# Mutating a minibinder against an archaeal thioredoxin family protein

The target was a thioredoxin family protein from a Candidatus Bathyarchaeota archaeon.

Target sequence: MSALKVEVIGVNPPCPRCKKTEENARKAAKRLIAEGHQVEVTKLDVTAEETISRFGVVMSPAVAVNGVVRIMGKLPDPGVIERILRKELPVG

Starting binder sequence: SSSSDEFDFSGDSEENVIAFRNEIAKELGKKFKKVFKKKKFNKEVKKELEDFAKKVAKKAGKKYGISKKNIKKAQKGFASTARLIVDKYS

This is the structural model for those sequences.
């Protein structure tokens, strides 16, 4: 069972929208973890050279799942993030 | 846009919208990579990158069949982000 990699991409220091996006991503991850899935959540700086090298120039806040940016330029509810994570599960 | 929804998916697939935005991000990233090599962050480069972001968003929008409304949102958002990055490294 492979881990879903969730990367929350935002400004640093975090704005309220960036903070809330990370909170919501962790809520969605927690639900999947409670069901026995492996989910890792990390943060990236949207303006960092390393972030730009990996993802390009993305609109913040952004959420990447398994290296693909799925949400960009909006504050997603936990349910929106959860739906995306479930679509990336091996069986779905 | 006053809607609580961020993008109009009417007539557009979710996967096409994702591909559209990611293509713009990557193309703009390639352009930024060249700027990082030159280490020249000035007003002229800022305008060039903003204009490039808008051009790429229009081209990607046509490629993926994205609505004009979402193309304009992407143009504004990516140009804004390009400006933010140039300002940081100026």
């Amino acid at each position: 069972m492979s881990a879903l990699k969730v990367e929350v991409i935002g400004v640093n220091p975090p704005c309220p929208r960036c903070k809330k996006t990370e909170e919501n991503a962790r809520k969605a991850a927690k639900r999947l973890i409670a069901e026995g899935h492996q989910v890792e959540v990390t943060k990236l700086d949207v303006t960092a050279e390393e972030t730009i090298s990996r993802f390009g120039v993305v609109m913040s806040p952004a959420v990447a799942v398994n290296g693909v940016v799925r949400i960009m330029g909006k504050l997603p509810d936990p349910g929106v993030i959860e739906r995306i994570l479930r679509k990336e599960l091996p069986v779905g | 846009s006053s809607s609580s929804d961020e993008f109009d998916f009417s007539g557009d697939s979710e996967e096409n919208v994702i591909a559209f935005r990611n293509e713009i991000a990557k193309e703009l990233g390639k352009k930024f990579k060249k700027v990082f090599k030159k280490k020249k962050f000035n007003k002229e480069v800022k305008k060039e990158l903003e204009d490039f972001a808008k051009k790429v968003a229009k081209k990607a929008g046509k490629k993926y069949g994205i609505s004009k409304k979402n193309i304009k949102k992407a143009q504004k958002g990516f140009a804004s982000t390009a400006r933010l990055i140039v300002d940081k490294y100026s």

All structures and binding effects described here were computed, and none was measured.

## 1. A25Q and F78I

The prediction for A25Q with F78I was a large drop in binding. Binder Ala25, in helix 1, had rested against target Gly56 and Val58 and made a backbone hydrogen bond with Val57. Glutamine exchanged these contacts for others with target Arg54 and Phe55. In helix 3, binder Phe78 had lain against target Met59 and Met72, whereas isoleucine touched Val57. Either mutation could have caused the loss, and the starting sequence remained the working design.

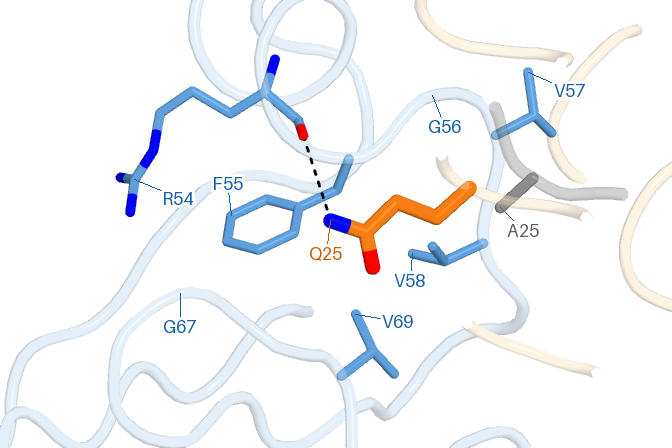
A25Q near target Arg54 to Val58, with the old side chain in gray, the new one in orange and target residues in blue. Dashes in these pictures mark polar contacts in a single prediction; the discussion ignores those that don't recur across predictions.

## 2. A25N and F36L

Against the working design, the A25N/F36L mutant lost heavily on predicted affinity. Binder Asn25 hydrogen-bonded to the backbone of target Phe55 but gave up alanine's contacts. Binder Leu36 lost phenylalanine's packing against target Glu49 and Ile52, perhaps through its shorter reach. The two effects could not be separated.

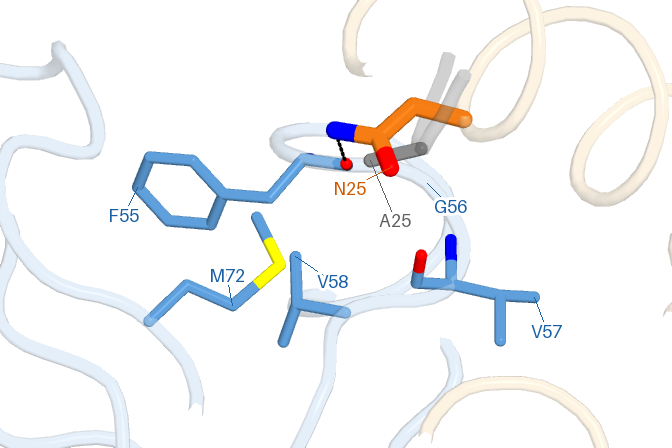
A25N beside target Phe55, Gly56, Val57 and Val58.

## 3. E6D and G29L

All told, the E6D/G29L mutant bound more weakly in the model. Binder Asp6 gained a salt bridge to target Arg17, and binder Leu29 met target Ile52, Ser53 and Gly56, where glycine had made little contact. However, binder Phe36 left target Glu49 and Ile52. Added bulk at position 29 may have propped that part of the helix away.

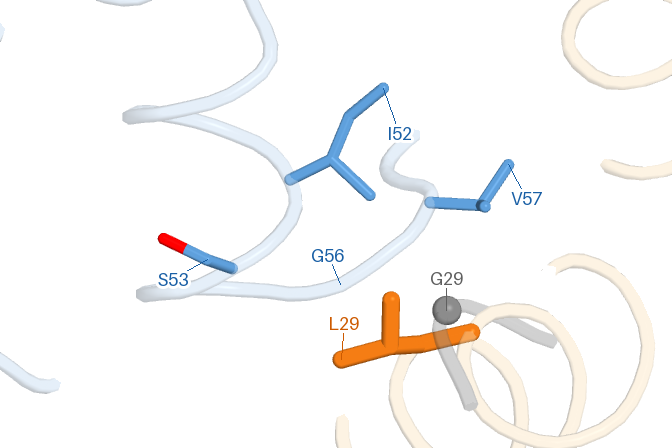
G29L with target Ile52, Ser53, Gly56 and Val57.

## 4. F78L

F78L alone weakened predicted affinity for the target. Binder Leu78 touched target Val57, Val58 and Met59 but no longer reached Met72. The binder shifted, and its Arg21 lost a hydrogen bond to the target Met72 backbone. Aromatic rings pack well against methionine, which suggested that a smaller aliphatic group was an incomplete substitute.

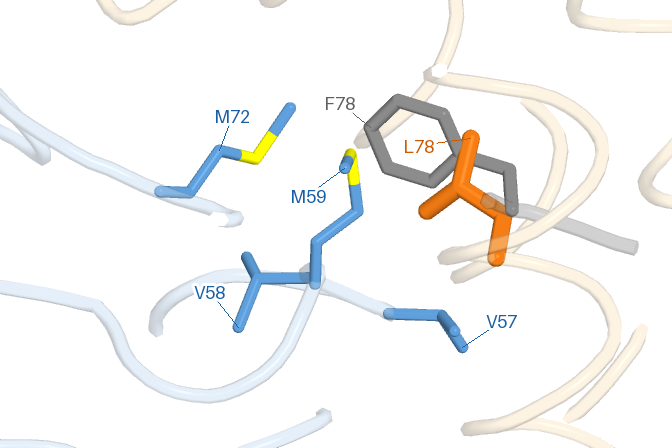
F78L among target Val57, Val58, Met59 and Met72.

## 5. I18N and E27K

For I18N with E27K, predicted binding was essentially flat. Binder Asn18 lost isoleucine's contact with target Arg70, while position 27 had no lasting contact before or after. The Arg70 packing appeared dispensable, unless other changes offset its loss. Neither mutation was kept.

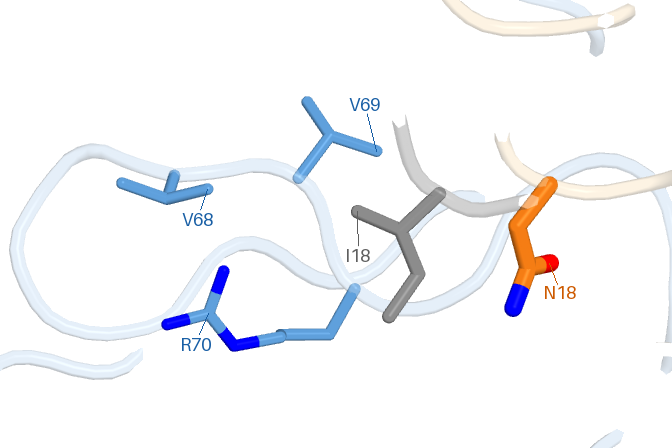
I18N near target Val68, Val69 and Arg70.

## 6. N22Y and L28F

Compared with the working design, the N22Y/L28F mutant fell far behind on computed affinity. Binder Asn22 had hydrogen-bonded to the backbone of target Val69; tyrosine replaced that bond with packing against Val68 and Val69. Binder Phe28 touched target Val57, as leucine had. The lost bond was a plausible cause, although extra bulk at either position may have contributed.

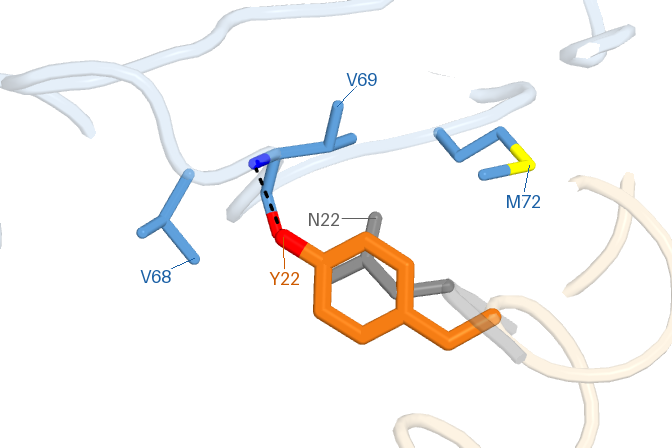
N22Y beside target Val68, Val69 and Met72.

## 7. A25I and F36T

Overall, the A25I/F36T mutant was predicted to bind more weakly. Binder Ile25 touched target Gly56, Val58 and Met72 but lost the backbone bond to Val57, and the binder moved on the target. Its Thr36 made no lasting contact. Branching at position 25 may have separated the backbones, though the missing ring at 36 could also have mattered.

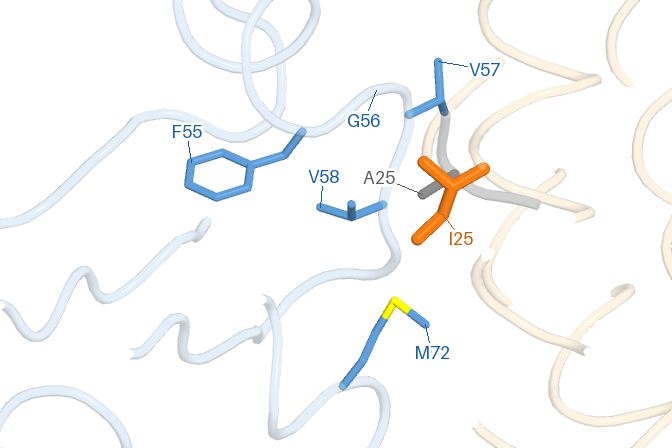
A25I with target Gly56, Val57, Val58 and Met72.

## 8. A25W and A82W

Together, A25W and A82W greatly weakened modelled affinity. Binder Trp25 lay against target Val58, Val69 and Met72, and binder Trp82 reached target Val57. Yet the backbone bond at position 25 disappeared, binder Phe32 moved from target Val57 to Ile52, and binder Phe36 lost target Ile52. The large rings seemed to displace existing interactions.

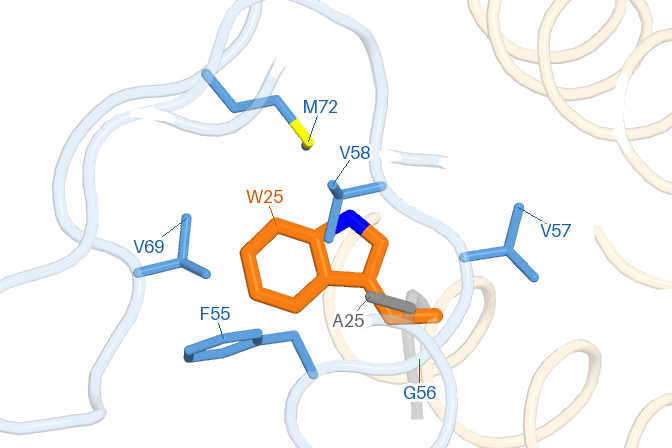
A25W among target Val57, Val58, Val69 and Met72.

## 9. L28W

The prediction for L28W was that binding went down. Binder Trp28 still touched target Val57, but binder Phe36 lost target Glu49 and Ile52, and binder Leu84 lost target Thr47. As phenylalanine here had also accompanied a loss, leucine probably fitted this space better than an aromatic ring.

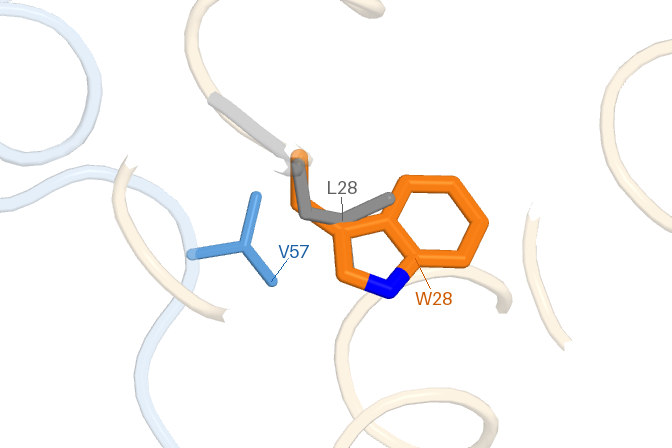
L28W beside target Val57.

## 10. A25K

Against the working design, the A25K mutant lost on predicted affinity. Binder Lys25 retained the backbone bond to target Val57 and contact with Val58, but no longer packed against Gly56. This mutant isolated position 25 and showed that keeping the hydrogen bond was insufficient. Every replacement tried there was larger than alanine, making limited room the likeliest explanation.

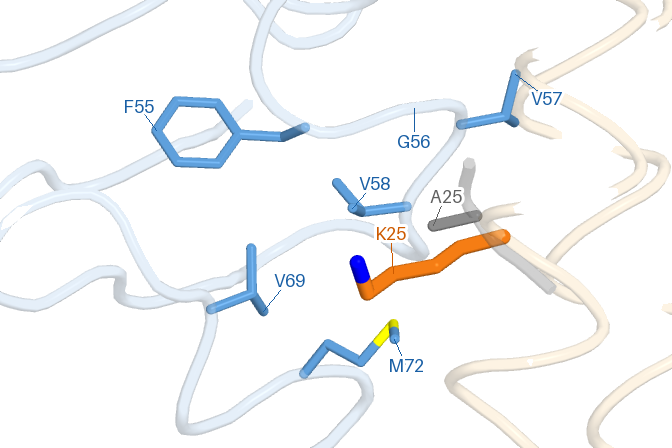
A25K near target Gly56, Val57 and Val58.

## 11. F78V and Y89E

All told, the F78V/Y89E mutant bound much more weakly in the model. Binder Val78 only grazed target Val57 and Met59, again suggesting a need for the larger ring. Binder Glu89 also lost tyrosine's hydrogen bond to the target Thr47 backbone, so the penalty could not be assigned to either mutation alone.

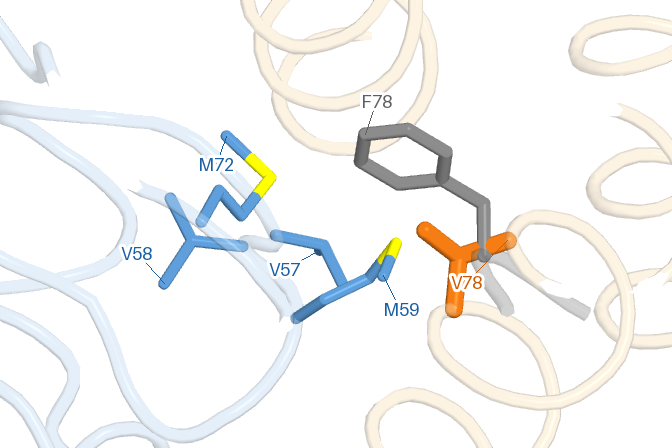
F78V with target Val57, Val58, Met59 and Met72.

## 12. K26L

K26L left predicted affinity about as it was. Both lysine and leucine at binder position 26 merely brushed target Phe55 and Gly56, so a hydrophobic side chain apparently had little surface to bury. The mutation was not retained.

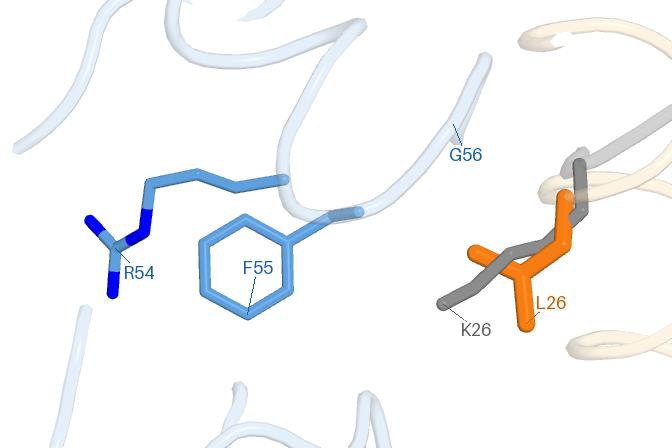
K26L near target Arg54, Phe55 and Gly56.

## 13. G29P

For G29P, computed binding was down. Binder Pro29 contacted target Ile52 and Gly56, while binder Phe36 lost target Glu49. Proline can distort a helix, but the similar disturbance of Phe36 in the G29L mutant suggested that crowding also played a part.

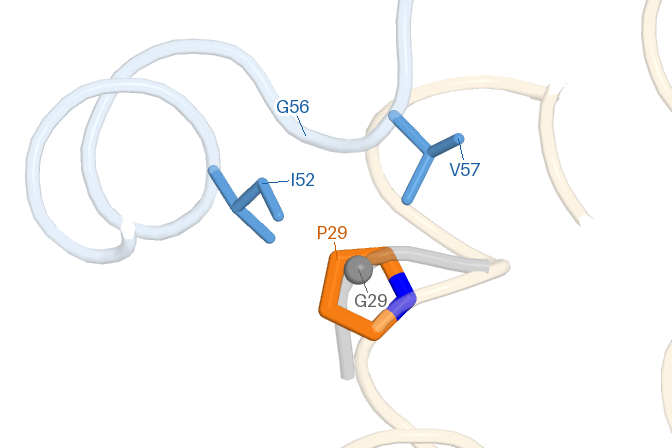
G29P beside target Ile52, Gly56 and Val57.

## 14. S4D and A82V

Against the working design, the S4D/A82V mutant won on predicted affinity. Neither position held a lasting target contact before or after, although binder Lys26 gained a hydrogen bond to the target Arg54 backbone. The contacts did not reveal which mutation helped, or how. Both entered the working design.

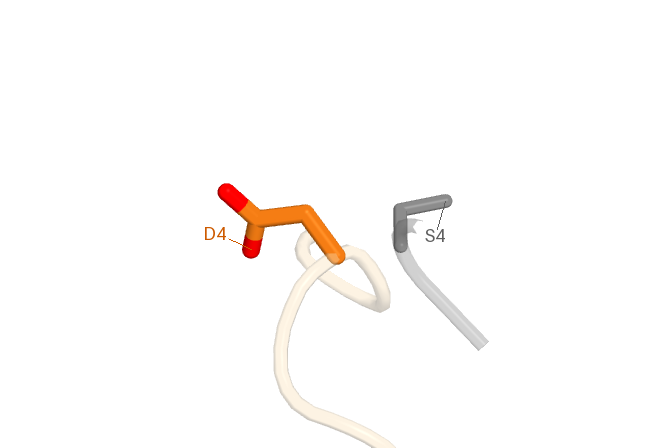
S4D, with no target residue close enough to be drawn.

## 15. V56A

On balance, the V56A mutant was expected to bind more strongly. Binder position 56, in helix 2, had no lasting target contact with either side chain. Elsewhere, binder Phe9 gained target Met59 and binder Ala25 lost target Val58. This exchange did not clearly explain the gain, which was presumably indirect. V56A was carried forward.

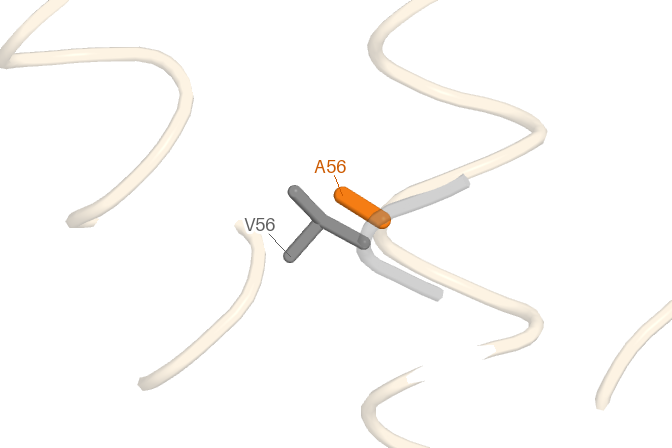
V56A in the binder, with no target residue near enough to show.

## 16. F9M and R21K

F9M with R21K improved predicted affinity for the target. Binder Met9 lost phenylalanine's contact with target Met59. Binder Lys21 lay against target Met59 and Met72, as arginine had, and restored the hydrogen bond to the Met72 backbone that the working design had by then lost. Binder Ile18 and Ala25 picked up target Ile71 and Val58, respectively. Lysine may have combined packing and hydrogen bonding more comfortably, but it was not tested alone. Both mutations were kept.

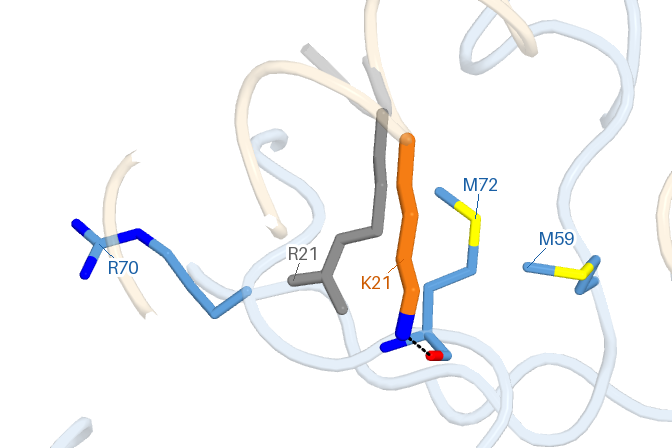
R21K with target Met59, Arg70 and Met72.

## 17. D5E and K21I

The prediction for D5E with K21I was reduced binding. In the working design, binder Asp5 formed a salt bridge with target Arg17, which glutamate failed to keep despite its equal charge. Binder Ile21 still touched target Met72 but lost Met59 and, lacking a side-chain donor, the hydrogen bond. Either loss could have accounted for the result, and both mutations were dropped.

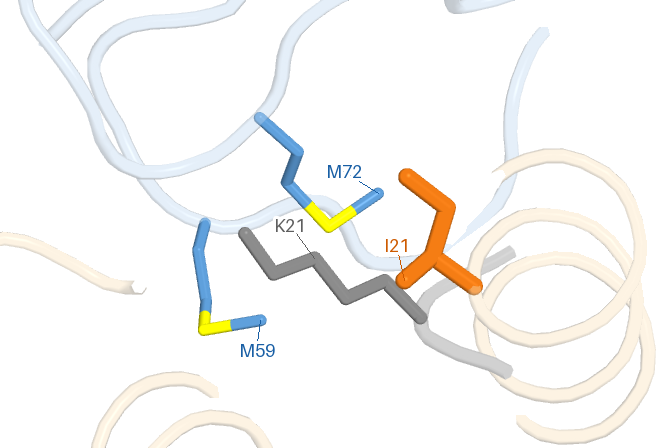
K21I beside target Met59 and Met72.

## 18. D4N and I18L

The D4N/I18L mutant roughly tied with the working design on predicted affinity. Binder position 4 only skimmed the target with either side chain. Binder Leu18 kept target Arg70 but lost Ile71, again suggesting tolerance at this position. The working design stayed unchanged.

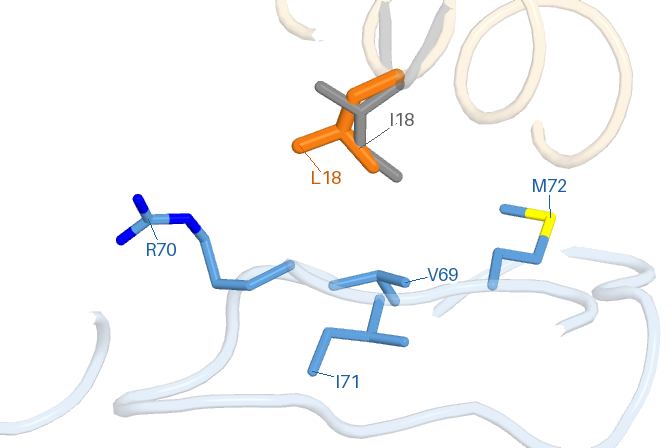
I18L near target Val69, Arg70, Ile71 and Met72.

## The resulting design and the target's preferences

The best design carried S4D, F9M, R21K, V56A and A82V, and was predicted to bind far better than the starting sequence, with a confidently modelled interface.

Final binder sequence: SSSDDEFDMSGDSEENVIAFKNEIAKELGKKFKKVFKKKKFNKEVKKELEDFAKKAAKKAGKKYGISKKNIKKAQKGFASTVRLIVDKYS

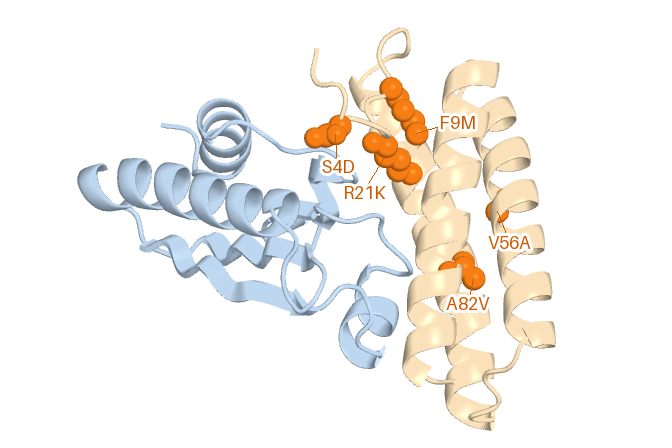
The final complex, with the target in pale blue, the binder in pale orange and side chains that differ from the start as orange spheres.

The predictions favored a close hydrophobic fit around target Val57, supplied by binder Leu28, Phe32, Thr81 and Ile85, with a small Ala25 bonding backbone to backbone and Gly29 leaving room nearby. They also favored aromatic rings at binder Phe78, against target Met59 and Met72, and probably at binder Phe36, against target Glu49 and Ile52.

Polar groups bordered this core. Binder Lys21, Asn22 and Tyr89 hydrogen-bonded to the backbones of target Met72, Val69 and Thr47, respectively, while binder Asp5 and Lys88 paired with target Arg17 and Asp45. Their individual contributions were not isolated. Binder positions 18 and 26 appeared tolerant.

The changes to avoid, according to the predictions, were added bulk at binder positions 25, 28 and 29, a smaller side chain at 78, and probably removal of the Phe36 ring or the bordering polar groups. The predicted gains came from leaving the core residues intact and adjusting positions at its edge or away from the interface.